# Mutations at a nanobody's interface with a helix-turn-helix protein

The target, a helix-turn-helix DNA-binding domain protein: MSDNQATDGPRFPHVHVELVGQDGNAMSIIGRVAAALRGGGADTREVNQFVNEAMSGDYDNVIATACRWVEVS

The starting binder, a 123-residue nanobody: QVQLQESGGGLVQAGGSLRLSCAASGRTSSILAMGWFRQAPGKEREFVTAITLSGGSTNYADSVKGRFTISRDNAKNTAYLQMNSLKPEDTAVYYCAGLDVDRYRGGEGKFYWGQGTQVTVSS

Folding the sequences together gives this model.
Amino acid sequence: MSDNQATDGPRFPHVHVELVGQDGNAMSIIGRVAAALRGGGADTREVNQFVNEAMSGDYDNVIATACRWVEVS
Amino acid sequence: QVQLQESGGGLVQAGGSLRLSCAASGRTSSILAMGWFRQAPGKEREFVTAITLSGGSTNYADSVKGRFTISRDNAKNTAYLQMNSLKPEDTAVYYCAGLDVDRYRGGEGKFYWGQGTQVTVSS
């Protein structure tokens, strides 16, 4: 939960991505979420923003970024 | 479709340096990131490093941080991996990988892979 948000939840709350039981490497997760964002209406700029945010840290950052952008299960 | 061609591998003494290149050709406009994985004999393929093509964000496996540097030349659709302070445990086949979001069906990412280039670090 963000302390400075006007609403709770991810940027694209209608986009759902299953990560449990899937390929666990960071690049596979980034690709899976980026594709879901594209299919859920994110434009190219938004998809690139997600990828850059996710890539900017370690594996925990990839998961945290995914949760900020989409509904993760 | 996208083709990835690696180059720059070889035999080097411990402490030495090598520079790998990976050139992408074909329908490259939907590639979001490029990077390398490596596979040593008897081990699973492991992530080494990647760079995003739009923002230049980089990520490195802990085992290579401070020794390896990834960069890109978007005009040539090419990524470069500078490997310094090489150790015998860096010995592996290095595979270039490309993340292409338009290739996904059903939301799962799929990498394009190069053919691999051998890096051998002698003690």

The site is mostly helical. One target stretch presents Met27, Gly31, Ala34 and Ala35 beside Arg32 and Arg38, and is met by the binder's CDR3 and framework Phe37 and Phe47. A second presents Asn48, Val51, Asn52 and Met55 to CDR2. Numbering is sequential along each chain, not by an antibody scheme.

None of these nanobodies has been made or assayed; all structures and outcomes are computed. Each variant is compared with the parent sequence, the best design up to that point.

## G55E

Binder Gly55, in CDR2, hydrogen-bonds through its backbone to target Asn52. With glutamate here, predicted affinity falls and the parent stays. The complex cannot be modelled reliably; repulsion from nearby target Glu53 is one possible cause.

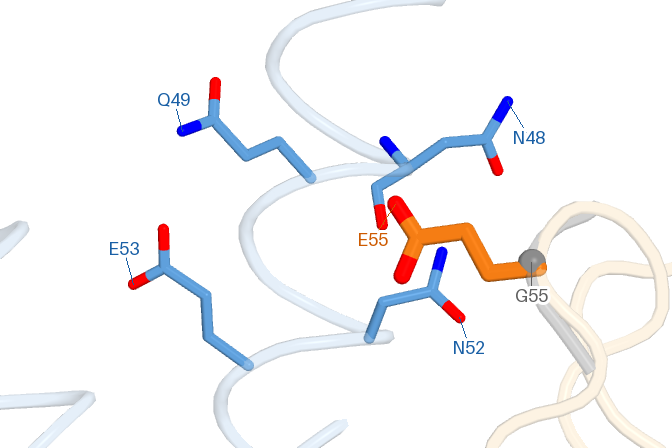
G55E overlaid on the parent's pose near target Asn52 and Glu53, with the old residue gray, the new one orange and the target blue. Dashes in these pictures mark polar contacts in a single prediction; the description keeps to bonds found in a majority of the models.

## K110Y

Binder Lys110, in CDR3, has no consistent partner on the target. The tyrosine variant ranks higher and becomes the parent sequence. Its ring lies against target Gly31, Arg32 and Ala35, while the pose shifts and binder Gly55 loses its hydrogen bond. Small residues leave this helix face open, which probably suits a flat ring better than a positive charge beside Arg32.

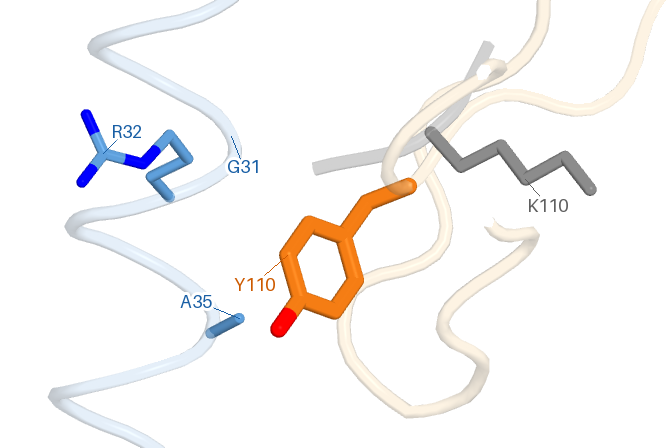
K110Y with target Gly31, Arg32 and Ala35.

## S57D, N59F and L99E

In CDR2, Ser57 hydrogen-bonds to target Asn52, and Asn59 to the backbone of target Met55 and Gly57. CDR3 Leu99 grazes target Ile30 and Gly31. The calculation disfavors the trio, which is dropped. No dependable pose emerges; lost hydrogen bonds or a charge on nonpolar surface could be responsible.

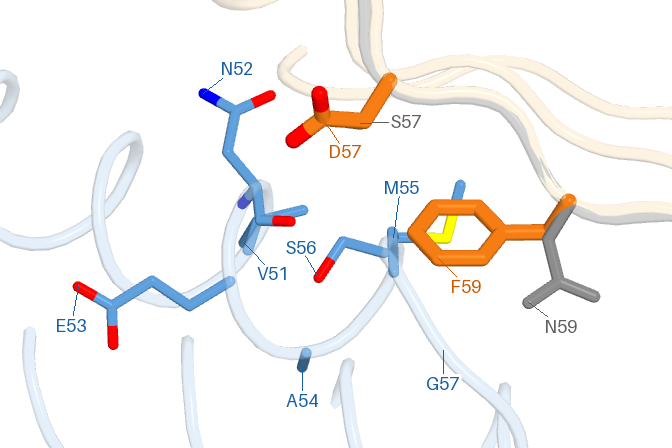
N59F and S57D overlaid on the parent's pose near target Asn52, Met55 and Gly57.

## F111N

Binder Phe111, in CDR3, rests against target Met27. Asparagine scores below the parent and is not kept. It makes no lasting contact, and binder Tyr104 replaces Tyr110 on target Ala35. A small amide probably cannot cover methionine as an aromatic ring does.

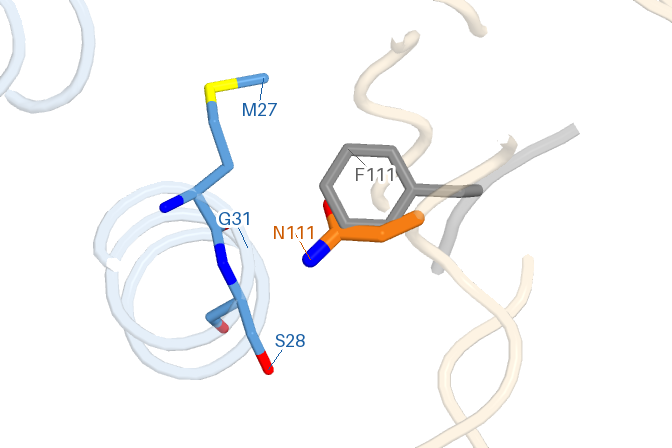
F111N with target Met27, Ser28 and Gly31.

## A50P, V101N and F111S

Binder Ala50 touches target Met55, Val101 sits against target Ala34, Ala35 and Arg38, and Phe111 covers target Met27. Predicted affinity falls sharply, so none of the three is retained. The placement is uncertain. Two hydrophobic side chains turn polar and proline may distort the CDR2 strand, but these effects cannot be separated.

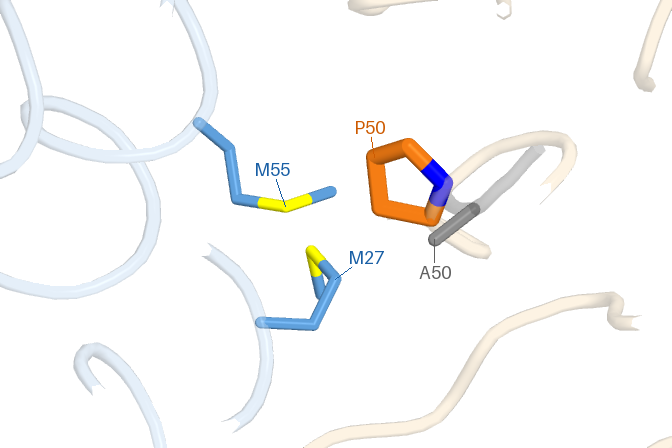
A50P overlaid on the parent's pose near target Met27 and Met55.

## T52M

Binder Thr52, in CDR2, contacts target Val51, Asn52 and Met55 and hydrogen-bonds to Asn52. Methionine ranks lower, leaving the parent in place. It keeps those neighbors and adds target Asn48 but loses the hydrogen bond, suggesting that the hydroxyl matters more than extra reach.

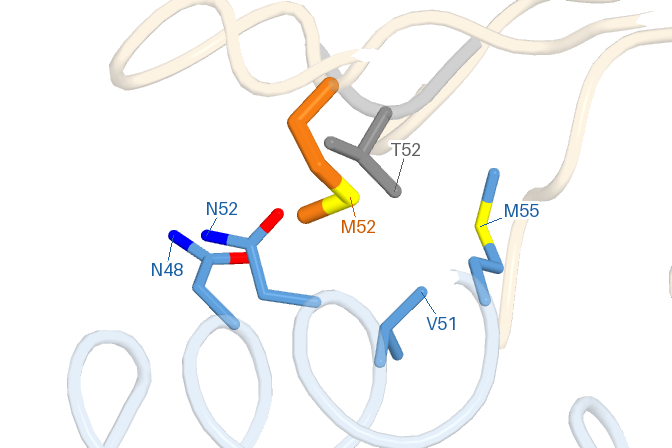
T52M with target Asn48, Val51, Asn52 and Met55.

## D102Y and F111E

In CDR3, Asp102 forms a salt bridge with target Arg38, while Phe111 lies on target Met27. The pair is predicted to be harmful and is set aside. Neither new side chain engages the target, and binder Tyr110 slips off Arg32 and Ala35, with Tyr104 picking up the latter. Since F111N alone also ranks lower, the salt bridge's own value remains unclear.

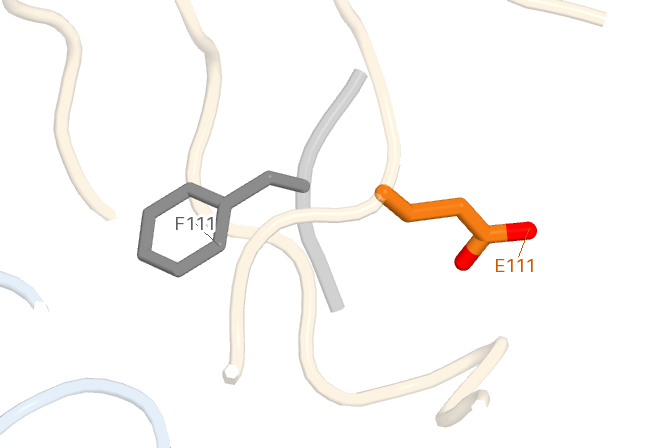
F111E with the parent overlaid on the new pose, and no target residue close enough to draw.

## G55R

Binder Gly55 now only brushes target Asn52. With arginine, predicted affinity rises, and the mutation is carried forward. Arg55 leans on Asn52, to which binder Ser54 gains a hydrogen bond as Ser57 loosens its packing; binder Ala50 also reaches target Met27. The opposite result with glutamate may reflect a local preference for positive charge, although no salt bridge appears.

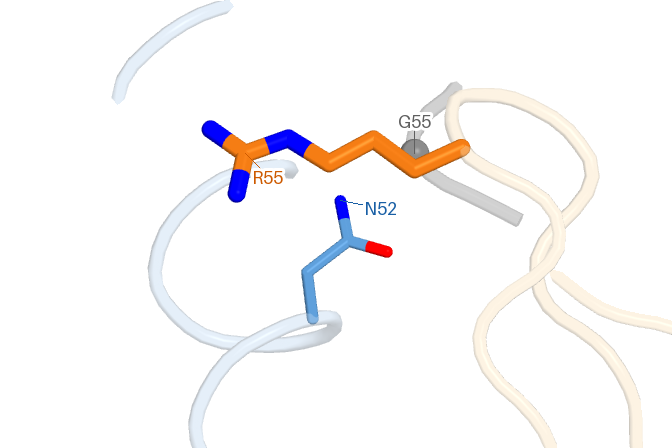
G55R with target Asn52.

## N59D

Binder Asn59 touches target Met55 and hydrogen-bonds to the backbone there and at Gly57. Aspartate is disfavored and discarded. It only skims target Ala26 and Met55, and binder Ala50 loses Met55. The hydrogen bonds vanish, plausibly because a carboxylate cannot donate to backbone carbonyls.

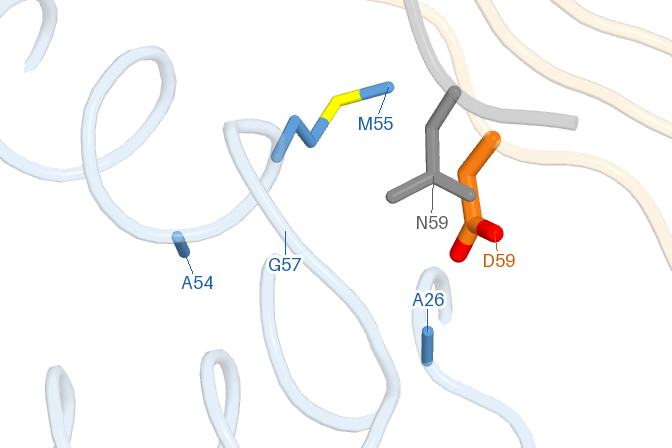
N59D with target Ala26, Met55 and Gly57.

## I51L, R55K and Y110R

Binder Ile51 lightly touches target Met55, Arg55 contacts target Asn52, and Tyr110 covers target Gly31, Arg32 and Ala35. This variant scores far below the parent, which stands. Its pose is unresolved. Y110R is the main suspect, since it trades the ring for a positive charge near Arg32, but it is not isolated.

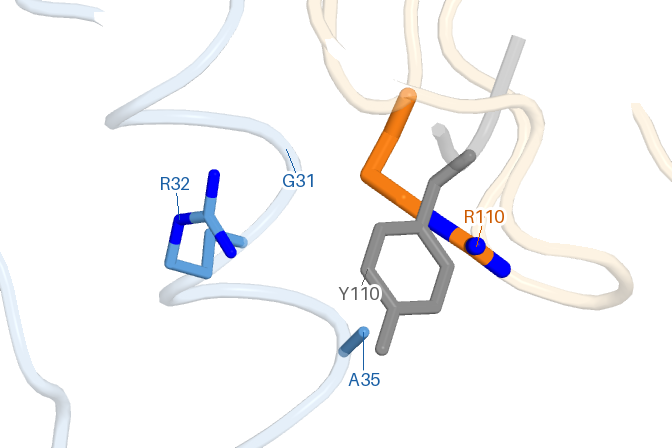
Y110R with target Gly31, Arg32 and Ala35.

## T58A, Y110R and F111L

Binder Thr58 grazes target Met55, while Tyr110 and Phe111 span the target helix from Met27 to Ala35. The combination ranks much lower and is abandoned. Again no credible pose forms, perhaps because both rings leave that helix.

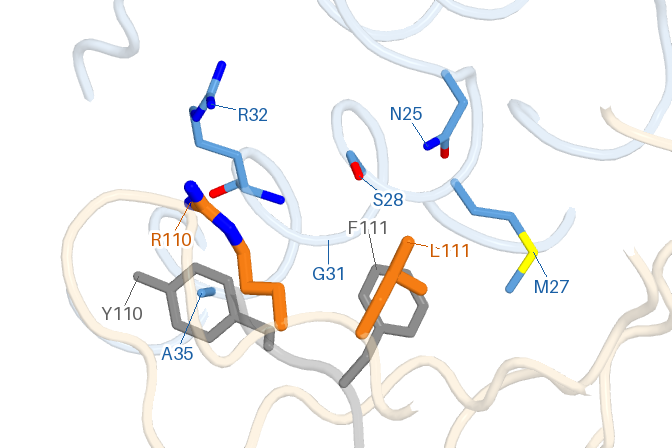
Y110R and F111L with target Met27, Ser28, Gly31, Arg32 and Ala35.

## L99N

Binder Leu99 makes only slight contact with target Ile30 and Gly31. Asparagine is predicted to be very harmful, so leucine stays. The model finds no reliable placement. Such light contacts do not explain the size of the drop; leucine may support CDR3 or keep water from the interface.

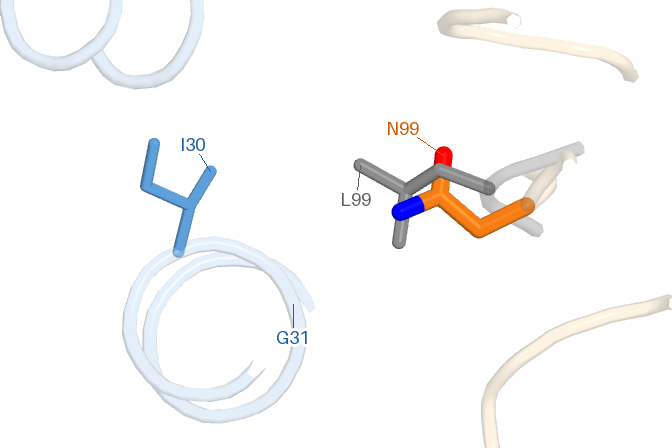
L99N overlaid on the parent's pose near target Ile30 and Gly31.

## L32D

Binder Leu32, in CDR1, brushes target Val47, Asn48 and Val51. With aspartate, predicted affinity falls steeply, and the parent is kept. The pose becomes uncertain, possibly because a charge beside two valines is costly to shield from water.

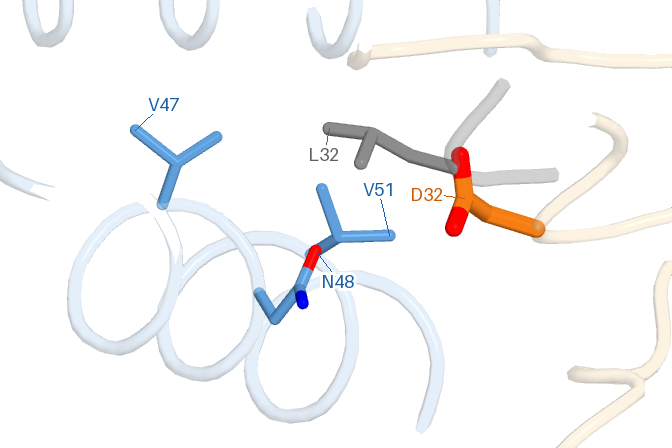
L32D with target Val47, Asn48 and Val51.

## L32F and S57A

Binder Leu32 lies loosely by target Val47, Asn48 and Val51, and Ser57 hydrogen-bonds to target Asn52. The calculation favors the pair, making it the parent sequence. Phe32 settles against target Thr44, Val47 and Asn48, while Ala57 exchanges the hydrogen bond for contact with target Met55. Added nonpolar contact at either position could account for the gain.

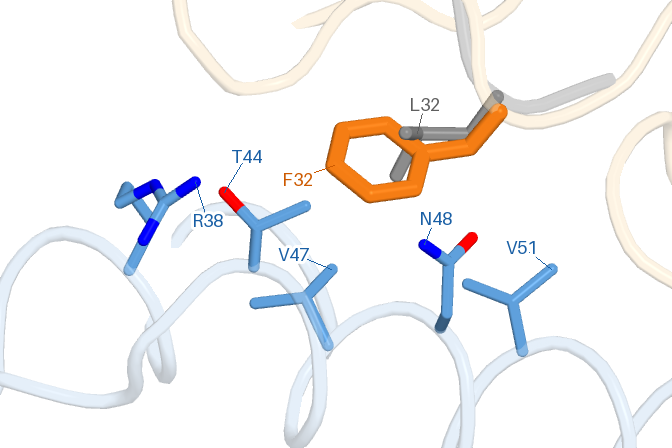
L32F with target Thr44, Val47, Asn48 and Val51.

## S30G, F32L and N59Y

Binder Ser30, in CDR1, has no regular target contact; Phe32 touches target Thr44, Val47 and Asn48; and Asn59 bonds to the backbone of target Met55 and Gly57. This variant scores above the parent and replaces it. Gly30 stays clear of the target, Leu32 resumes its light contacts, and Ala50 loses target Met55. The binder's new Tyr59 spreads across target Ala26, Met55, Gly57, Asp58 and Val62 and hydrogen-bonds to the backbone of the target's own Tyr59. That broad fit is the likeliest source of the gain, though N59Y is never tried alone.

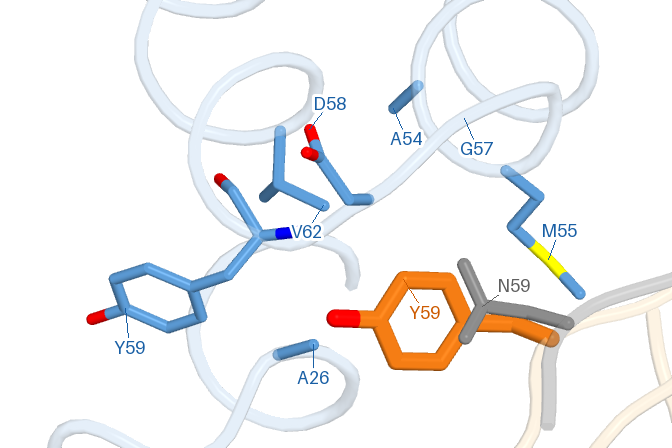
N59Y with target Ala26, Met55, Gly57, Asp58, Tyr59 and Val62.

## L32V

The restored binder Leu32 skims target Val47, Asn48 and Val51. Valine ranks lower and is not adopted. It no longer reaches Val47; binder Val101 also loses target Ala35, while Ser54 picks up target Asn48. Valine may simply be too short.

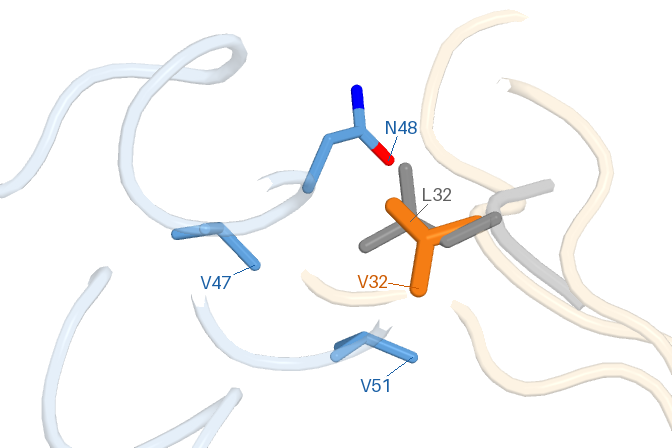
L32V with target Val47, Asn48 and Val51.

## The resulting design

The best design carries S30G, G55R, S57A, N59Y and K110Y. It ranks far above the start, and its interface is predicted with confidence.

Its sequence: QVQLQESGGGLVQAGGSLRLSCAASGRTSGILAMGWFRQAPGKEREFVTAITLSRGATYYADSVKGRFTISRDNAKNTAYLQMNSLKPEDTAVYYCAGLDVDRYRGGEGYFYWGQGTQVTVSS

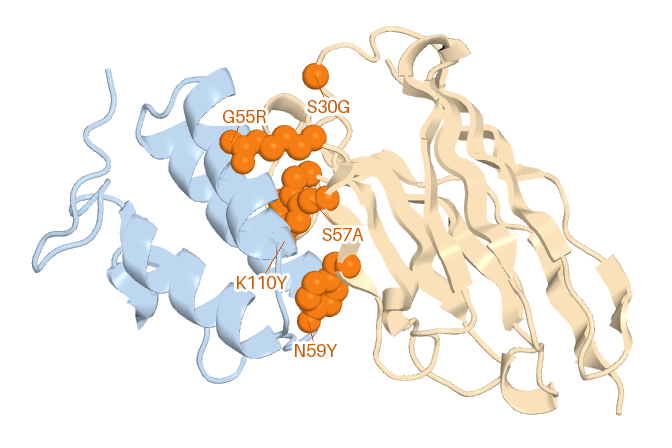
The final complex, with the target pale blue, the binder pale orange and side chains that differ from the start as orange spheres.

## What the predictions favor

Along the first target helix, the predictions favor hydrophobic cover. Binder Phe37, Phe47, Ala50, Leu99 and Phe111 surround target Met27, and Tyr110 lies across Gly31, Arg32 and Ala35. Binder Val101 fits against target Ala34 and Ala35, and Asp102 pairs with Arg38, though neither is probed alone.

Target Asn52 appears to want small hydroxyl side chains, supplied by binder Thr52 and Ser54, with Arg55 alongside. Around target Met55, the favored combinations place alanine at binder position 57 and tyrosine at 59. Position 32 suits a hydrophobic residue at least as long as leucine.

The calculations argue against acidic residues at binder positions 32, 55 and 59, polar replacements for Leu99 or Phe111, methionine at 52 and, less certainly, arginine at 110. Even lightly touching leucines can be costly to replace.